# Minibinder substitutions against a Fur family zinc uptake regulator

The target was the zinc uptake regulator, a Fur family transcriptional regulator from Pseudomonadota.

Target sequence: MSVDIEQIIKKSREVCASAGTKLTHKRKNVLMVLLASATPLSAYEIVDRYKAQFQESLPVMSVYRMLDFLIQEKLVHKLETAGQYMSCAHIACDHQHETPQFLICDRCGSVKEVGIKKRIIEELERSIQSTGFMLAQKQLELHGVCEHCQSHPA

Starting binder: GPLTPAERARALALLDEIERLARRAGREEDAEQLRRDFRRASPEDERTVYRIGLDLRFFLRRQLRAQQ

Here is the predicted structure of the unmutated complex.
Amino acid sequence: MSVDIEQIIKKSREVCASAGTKLTHKRKNVLMVLLASATPLSAYEIVDRYKAQFQESLPVMSVYRMLDFLIQEKLVHKLETAGQYMSCAHIACDHQHETPQFLICDRCGSVKEVGIKKRIIEELERSIQSTGFMLAQKQLELHGVCEHCQSHPA
Amino acid sequence: GPLTPAERARALALLDEIERLARRAGREEDAEQLRRDFRRASPEDERTVYRIGLDLRFFLRRQLRAQQ
Repeated sequence: MSVDIEQIIKKSREVCASAGTKLTHKRKNVLMVLLASATPLSAYEIVDRYKAQFQESLPVMSVYRMLDFLIQEKLVHKLETAGQYMSCAHIACDHQHETPQFLICDRCGSVKEVGIKKRIIEELERSIQSTGFMLAQKQLELHGVCEHCQSHPA
Repeated sequence: GPLTPAERARALALLDEIERLARRAGREEDAEQLRRDFRRASPEDERTVYRIGLDLRFFLRRQLRAQQ
């Protein structure tokens, strides 16, 4: 997919400004690293790529603080089970969507963000809770095989 | 928030494991920095450094598997 990173960055600045916050130079650069990546990245991979792209090293603690900010502004998602981060697919999009769910390809590591209707998630929660198990979060990280990898079997 | 005594013991053990993994992965500076960060952390930041340690261990284990 062709992505206009400049347009996404401009929208991201607008989102931050509307929230009373600021997309600083370093916060923008972390977001750019994620936008340029085809797969989610750990904070340590972000440090490595940031250095390669911008010729400047960031402490990993600083990267974590910037990621926390970007998640708060809904510009970045954390994949909890993998300890990895990705840019939100809907930064330039104005549609309201429900809880994002993530489809993870076990062959190539690509991740697709999908919206699932709230009623479906609520039914899942009720079924789980009827067993006495309390679900800690509503975000699903589902594993499978993407369309590309299905078309190119090993 | 601050780590409980049991969590602190696990964090110190985690740091030792990370140092061993990092030596194998060629990332000794990352492990050294994490130990410095933990030593210098305020009580309110210790849990954040511990979270970072768990992520670093995960990353190092993945890198080592990819090197096989």

All structures and binding effects described here were computed, not measured.

## Arginine 27 to histidine

Changing binder arginine 27 to histidine was annotated as reducing predicted affinity. Arg27, in helix 2, had formed a salt bridge with target Asp48, and the variant could not be placed reliably. Histidine is shorter and mostly uncharged, so it probably could not sustain that pairing.

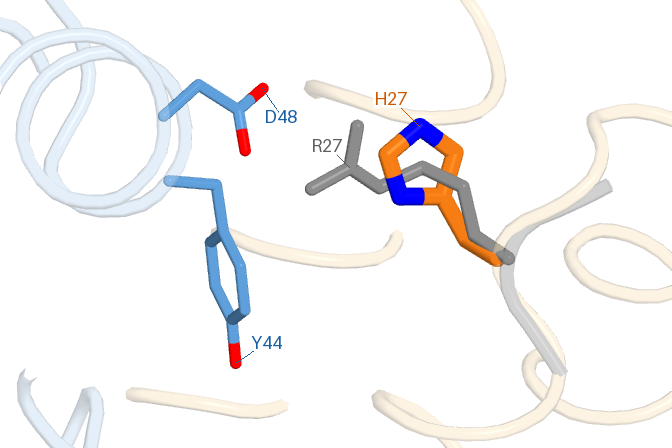
Arginine 27 to histidine, overlaid on the template's pose near target Tyr44 and Asp48, with the old side chain gray, the new one orange and target residues blue. The close-ups each come from a single predicted structure, whose polar contacts are dashed; a bond that most other predictions lack is treated as absent in the text.

## Aspartate 55 to asparagine

Aspartate 55 to asparagine was a probable impairment to modelled binding. In helix 3, Asp55 had hydrogen-bonded to and rested against target Tyr64. The variant's placement was uncertain. Asparagine is similar in size but neutral, which suggested that the charge mattered.

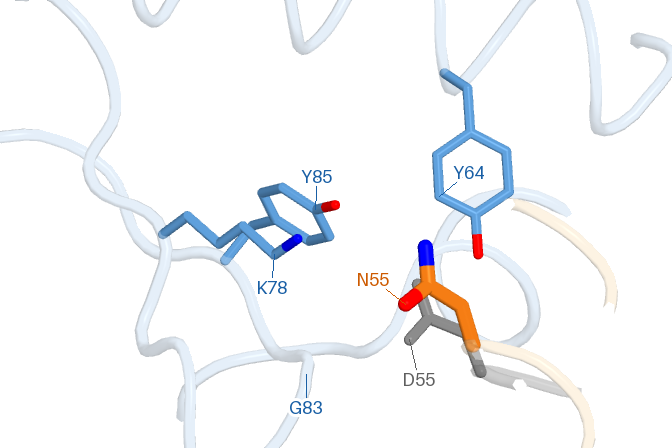
Aspartate 55 to asparagine, with target Tyr64, Lys78, Gly83 and Tyr85.

## Arginine 51 to valine

For arginine 51 to valine, predicted binding was about level with the template, which was retained. Arg51, in helix 3, had lain against target Tyr64 and paired with target Asp68, but also sat near the like-charged target Lys78. Valine only grazed Lys78. Relief from repulsion may have offset the lost contacts.

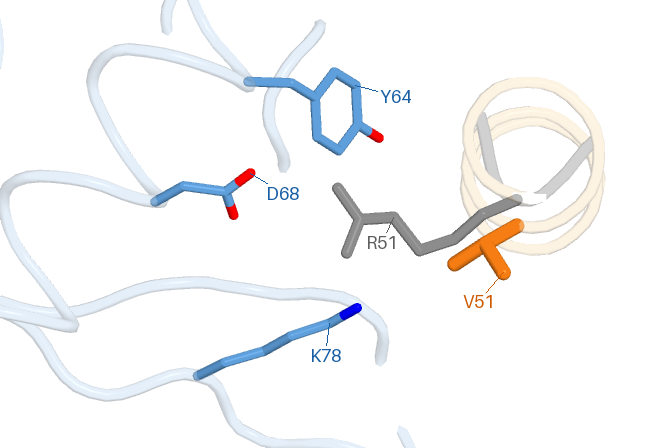
Arginine 51 to valine, with target Tyr64, Asp68 and Lys78.

## Phenylalanine 59 to lysine

Phenylalanine 59 to lysine weakened predicted affinity. The helix 3 ring had covered target Ser42, Tyr44 and Glu45, and no dependable binding geometry emerged with lysine. A broad nonpolar face apparently suited this patch better than a flexible charged chain, despite the nearby glutamate.

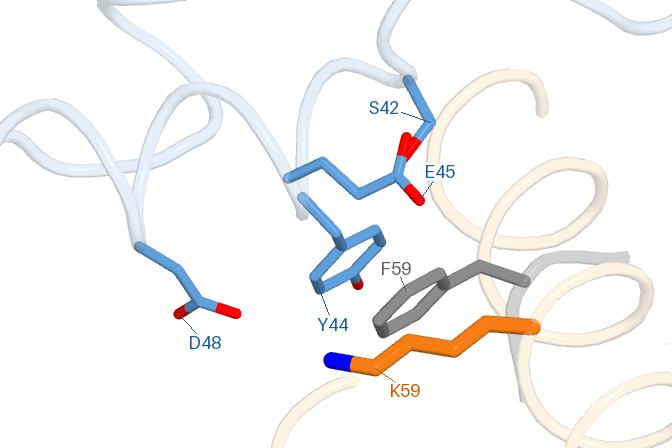
Phenylalanine 59 to lysine, with target Ser42, Tyr44, Glu45 and Asp48.

## Arginine 51 to methionine

Replacing arginine 51 with methionine was expected to make binding little different, and the template stayed. Methionine made no lasting contact, giving up arginine's interactions with target Tyr64 and Asp68. As with valine, this implied that arginine's net contribution was small.

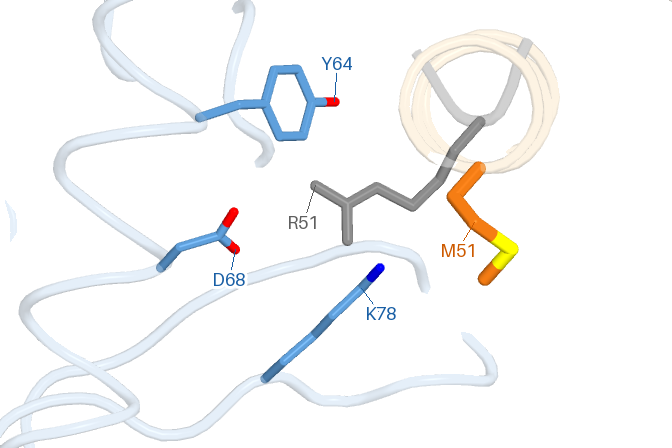
Arginine 51 to methionine, with target Tyr64, Asp68 and Lys78.

## Arginine 27 to serine

The computed annotation for arginine 27 to serine was affinity-reducing. The complex could not be modelled with confidence. Serine has neither the length nor the charge that arginine used to pair with target Asp48, again suggesting that this salt bridge helped anchor the binder.

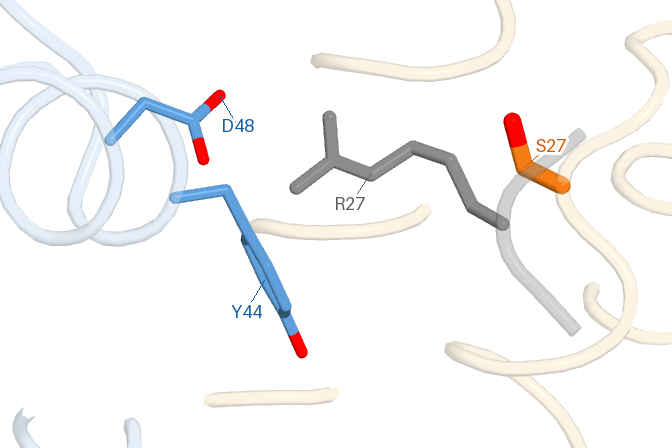
Arginine 27 to serine, with target Tyr44 and Asp48.

## Isoleucine 52 to methionine

Isoleucine 52 to methionine was a probable large improvement in predicted binding, and this variant became the template. Ile52, in helix 3, had touched target Tyr44, Met61 and Tyr64. Met52 kept the latter residues as packing partners, reached target Val60 as well, and made a backbone hydrogen bond with Tyr44. Its longer, unbranched chain probably fitted this hydrophobic cluster more fully. Elsewhere, binder Arg62 settled against target Gln84, while binder Asp30 eased away from Tyr44.

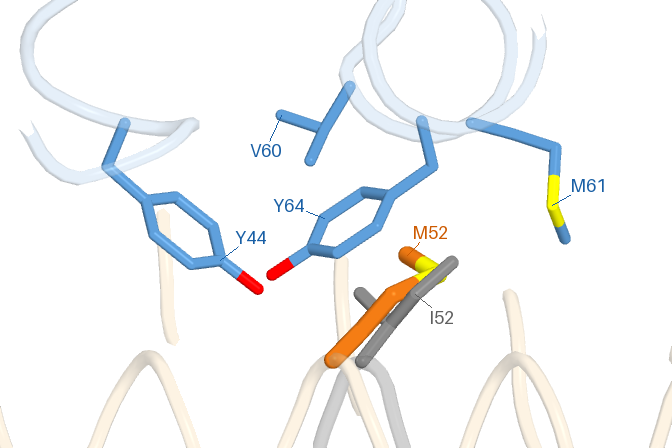
Isoleucine 52 to methionine, with target Tyr44, Val60, Met61 and Tyr64.

## Phenylalanine 59 to aspartate

With phenylalanine 59 to aspartate, the computed call was weaker binding than the template. Aspartate traded the ring's packing for a hydrogen bond to target Ser42 and placed a negative charge near target Glu45. Binder Thr48 gained contact with target Met61, but binder Arg27 and Arg62 lost their salt bridges to target Asp48 and Glu45. Lost ring packing could explain both this result and that of lysine, with repulsion a possible added cost here.

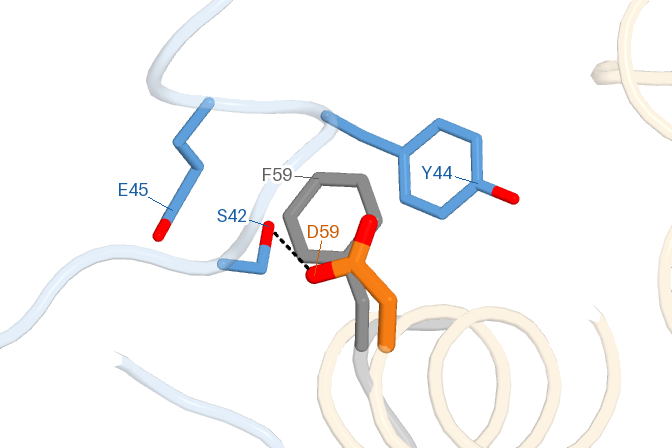
Phenylalanine 59 to aspartate, with target Ser42, Tyr44 and Glu45.

## Aspartate 30 to proline

Aspartate 30 to proline sharply weakened predicted affinity. Asp30 had only brushed target Tyr44, so little direct contact was forfeited, but the salt bridge from binder Arg27 to target Asp48 also disappeared. Proline lacks a backbone amide hydrogen and may have distorted helix 2, displacing Arg27.

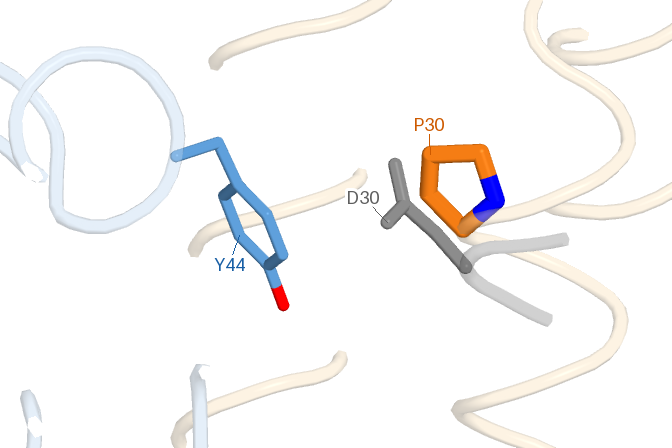
Aspartate 30 to proline, with target Tyr44.

## Arginine 27 to lysine

Exchanging arginine 27 for lysine was expected to make binding much weaker. Although still positive, Lys27 did not hold on to target Asp48. Binder Phe59 also lost target Ser42, and binder Arg62 lost target Glu45 and Gln84. Together with histidine and serine, this pointed to a need for arginine's reach and forked guanidinium group, beyond charge alone.

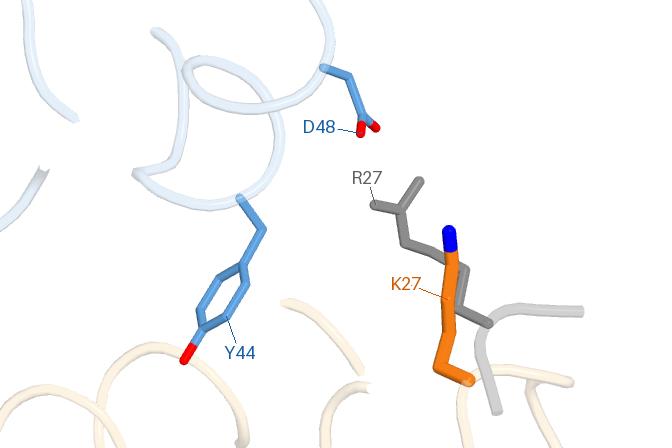
Arginine 27 to lysine, with target Tyr44 and Asp48.

## Arginine 51 to glutamate

Arginine 51 to glutamate was annotated as lowering predicted affinity. Glu51 kept none of arginine's contacts. The template's salt bridge between binder Asp55 and target Lys78 was lost too, as was packing of binder Phe58 on target Thr81 and binder Arg62 on target Gln84. Since neutral replacements had been tolerated in the starting design, a negative charge near target Asp68 was the likely problem.

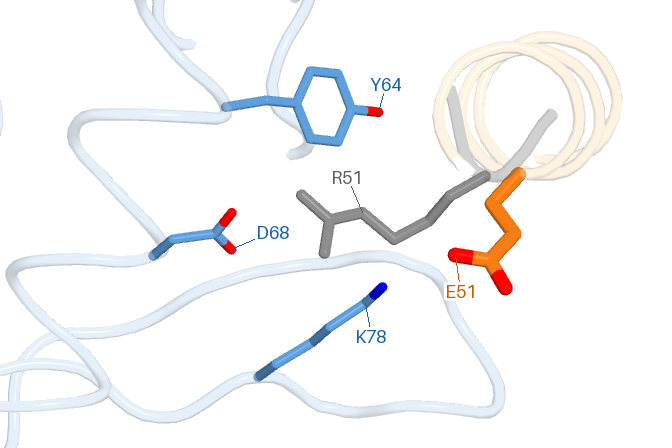
Arginine 51 to glutamate, with target Tyr64, Asp68 and Lys78.

## Glutamine 33 to glutamate

Glutamine 33 to glutamate came out as a probable improvement in modelled binding and was carried into the template. Gln33, in helix 2, had no persistent partner, whereas Glu33 lay against target Val60 and hydrogen-bonded to its backbone. A carboxylate is a strong acceptor for an exposed backbone amide, which may explain the gain. This came despite binder Phe58 and Arg62 losing their packing on target Thr81 and Gln84.

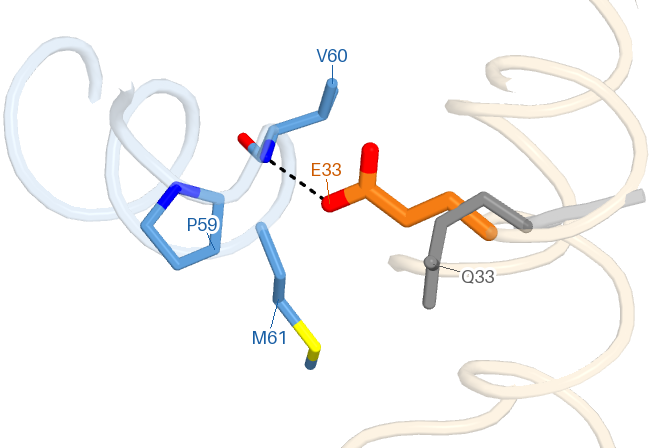
Glutamine 33 to glutamate, with target Pro59, Val60 and Met61.

## Aspartate 30 to phenylalanine, leucine 56 to phenylalanine, phenylalanine 58 to leucine

The variant combining aspartate 30 to phenylalanine, leucine 56 to phenylalanine and phenylalanine 58 to leucine was predicted to bind better than the template, and replaced it. Where Asp30 had skimmed target Tyr44, Phe30 packed against target Tyr44, Val47 and Val60. In helix 3, Phe56 kept leucine's contact with Tyr44, and Leu58 kept phenylalanine's contact with target Ala82.

Binder Asp55 gained packing on target Gly83, and binder Arg62 hydrogen-bonded to the Ala82 backbone and returned to target Gln84. Binder Asp45 and Val49 left target Met61. Fuller nonpolar coverage around Tyr44 was a plausible cause of the gain, but no single substitution could be credited.

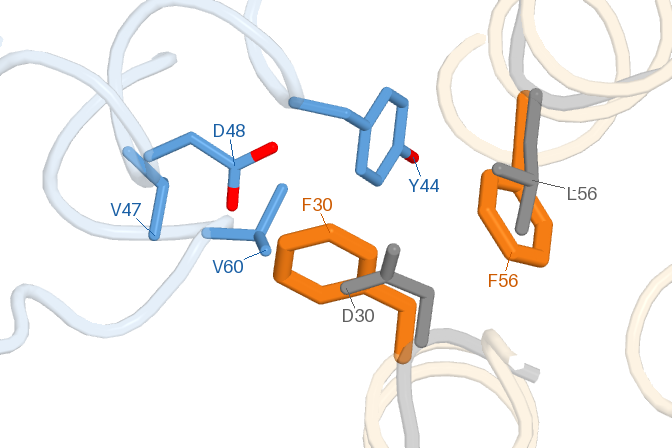
Aspartate 30 to phenylalanine and leucine 56 to phenylalanine, with target Tyr44, Val47, Asp48 and Val60.

## Methionine 52 to histidine, leucine 58 to phenylalanine, arginine 62 to alanine

Together, methionine 52 to histidine, leucine 58 to phenylalanine and arginine 62 to alanine weakened predicted affinity. His52 preserved methionine's contacts except that with target Val60, and Phe58 still met target Ala82. Ala62, in helix 3, gave up arginine's hold on target Ala82 and Gln84.

Binder Glu33 and Asp37 picked up target Pro59 and Met61, respectively, but the template's salt bridge from binder Asp45 to target Arg65 and hydrogen bond from binder Asp55 to target Tyr64 were lost. Either a polar ring in the hydrophobic cluster or the shortened residue 62 could have contributed, and the effects were not separable.

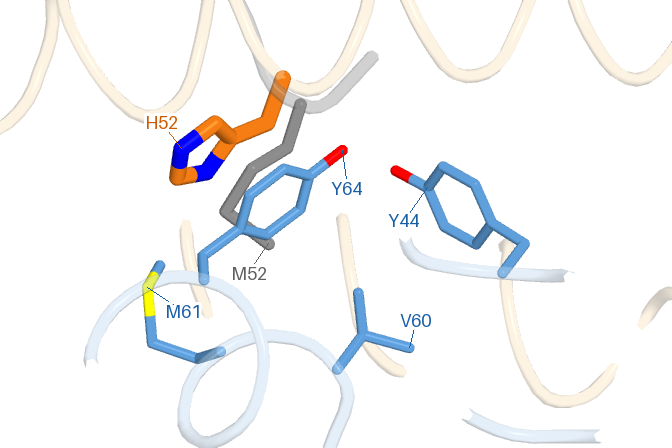
Methionine 52 to histidine, with target Tyr44, Val60, Met61 and Tyr64.

## Aspartate 55 to proline

Putting proline in place of aspartate 55 was expected to make binding far weaker. Asp55 had hydrogen-bonded to target Tyr64, paired with target Lys78 and touched target Gly83. The variant had no reliable placement. Proline removed the carboxylate and probably also strained helix 3, which carried most of the interface.

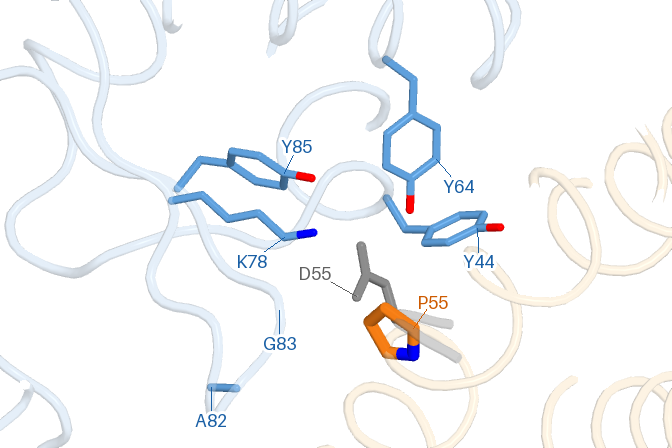
Aspartate 55 to proline, with target Tyr44, Tyr64, Lys78, Ala82, Gly83 and Tyr85.

## Leucine 58 to isoleucine

The computed annotation for leucine 58 to isoleucine was roughly affinity-neutral, so the template kept leucine. Both isomers rested on target Ala82, and binder Asp55 added packing against target Tyr64. The Ala82 contact seemed to tolerate either branching pattern.

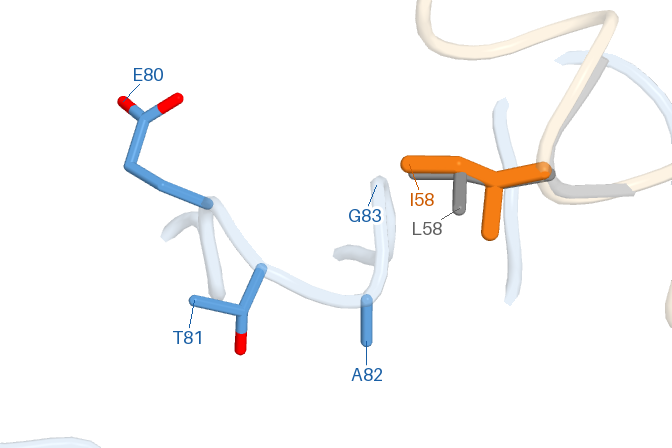
Leucine 58 to isoleucine, with target Glu80, Thr81, Ala82 and Gly83.

## Aspartate 55 to tryptophan

Aspartate 55 to tryptophan was a probable severe impairment to predicted binding. The model could not settle on an arrangement for the complex. A bulky indole cannot reproduce aspartate's pairing with target Lys78 and may have crowded target Tyr64 and Gly83. Every replacement tried here removed the negative charge, making that the simplest shared explanation.

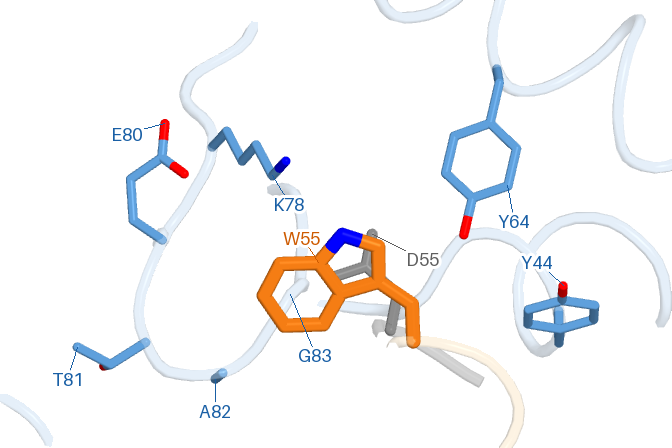
Aspartate 55 to tryptophan, with target Tyr44, Tyr64, Lys78, Glu80, Thr81, Ala82 and Gly83.

## Glutamate 46 to glutamine, methionine 52 to glutamate, leucine 58 to arginine

For glutamate 46 to glutamine, methionine 52 to glutamate and leucine 58 to arginine combined, the computed call was much weaker binding than the template. Position 46, in helix 3, had no stable contact in either form. Glu52 retained only target Tyr64, losing target Tyr44, Val60 and Met61. Arg58 stayed on target Ala82 and added a hydrogen bond to the backbone of target Thr81.

Binder Asp37 gained target Met61, while binder Asp45 lost its salt bridge to target Arg65 and binder Asp55 its hydrogen bond to Tyr64. A charge in the hydrophobic cluster was a plausible cause, though it was not tested alone.

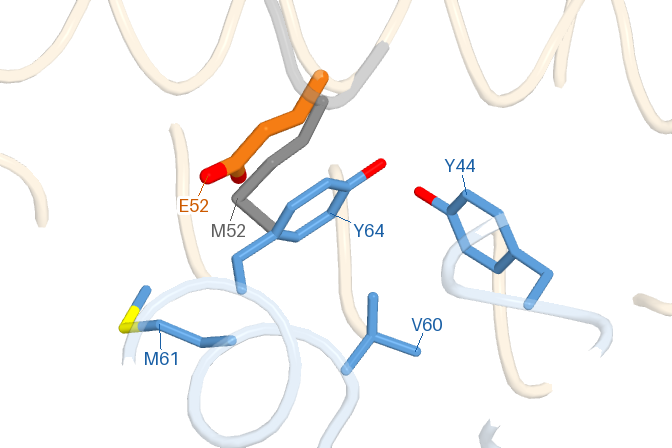
Methionine 52 to glutamate, with target Tyr44, Val60, Met61 and Tyr64.

## Phenylalanine 56 to valine

Phenylalanine 56 to valine greatly weakened predicted affinity. Val56 still touched target Tyr44, and binder Asp55 gained packing on target Tyr64. However, binder Phe30 lost target Val47 and Val60, and the salt bridge from binder Arg27 to target Asp48 broke. A larger residue at 56, such as phenylalanine or the earlier leucine, may have supported helix 2 against the target.

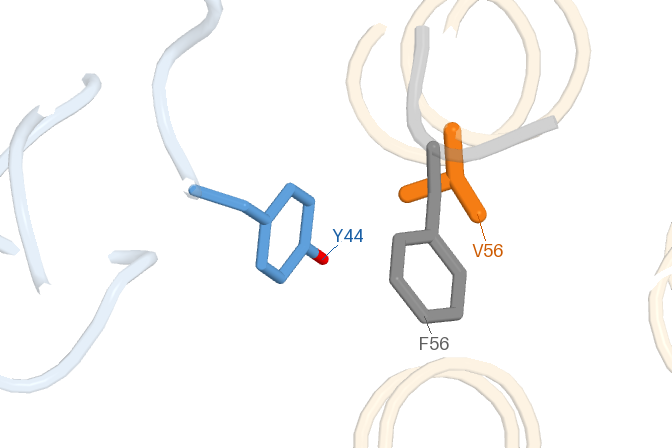
Phenylalanine 56 to valine, with target Tyr44.

## Final design and target preferences

The best design carried aspartate 30 to phenylalanine, glutamine 33 to glutamate, isoleucine 52 to methionine, leucine 56 to phenylalanine and phenylalanine 58 to leucine. It was predicted to bind far better than the starting binder, with a confidently modelled interface.

Final binder: GPLTPAERARALALLDEIERLARRAGREEFAEELRRDFRRASPEDERTVYRMGLDFRLFLRRQLRAQQ

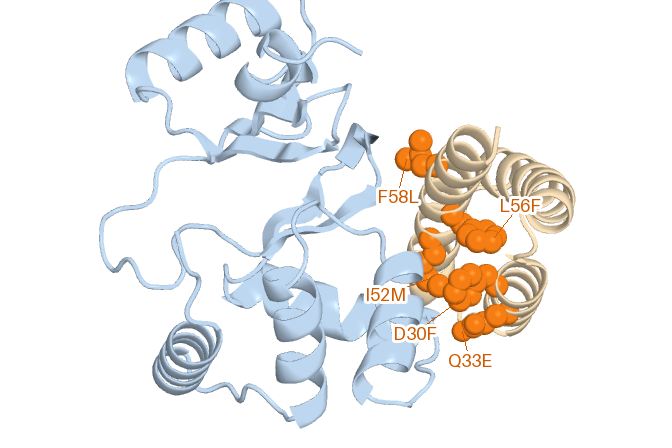
The whole final complex, with the target pale blue, the binder pale orange and side chains that differ from the start as orange spheres.

The predictions favored a nonpolar core against target Tyr44, Val47, Val60, Met61 and Tyr64. Methionine at binder position 52 gave the largest isolated gain. Phenylalanines at 30, 56 and 59 surrounded Tyr44, although those at 30 and 56 were only introduced as part of a group. At 58, leucine and isoleucine served about equally against target Ala82.

Around that core, the models favored specific polar partners: arginine at 27 for target Asp48, glutamate at 33 for the target Val60 backbone, and aspartate at 55 for target Tyr64 and Lys78. Binder Asp45 paired with target Arg65 and binder Arg62 met target Ala82 and Gln84, but neither was tested alone. Position 51 accepted the neutral residues tried.

The predictions disfavored every tested replacement of binder Arg27 or Asp55, either charge at 59, glutamate at 51, valine at 56, and proline at 30 or 55. Polar or charged residues at 52 also looked unfavorable, though that evidence came only from combined substitutions.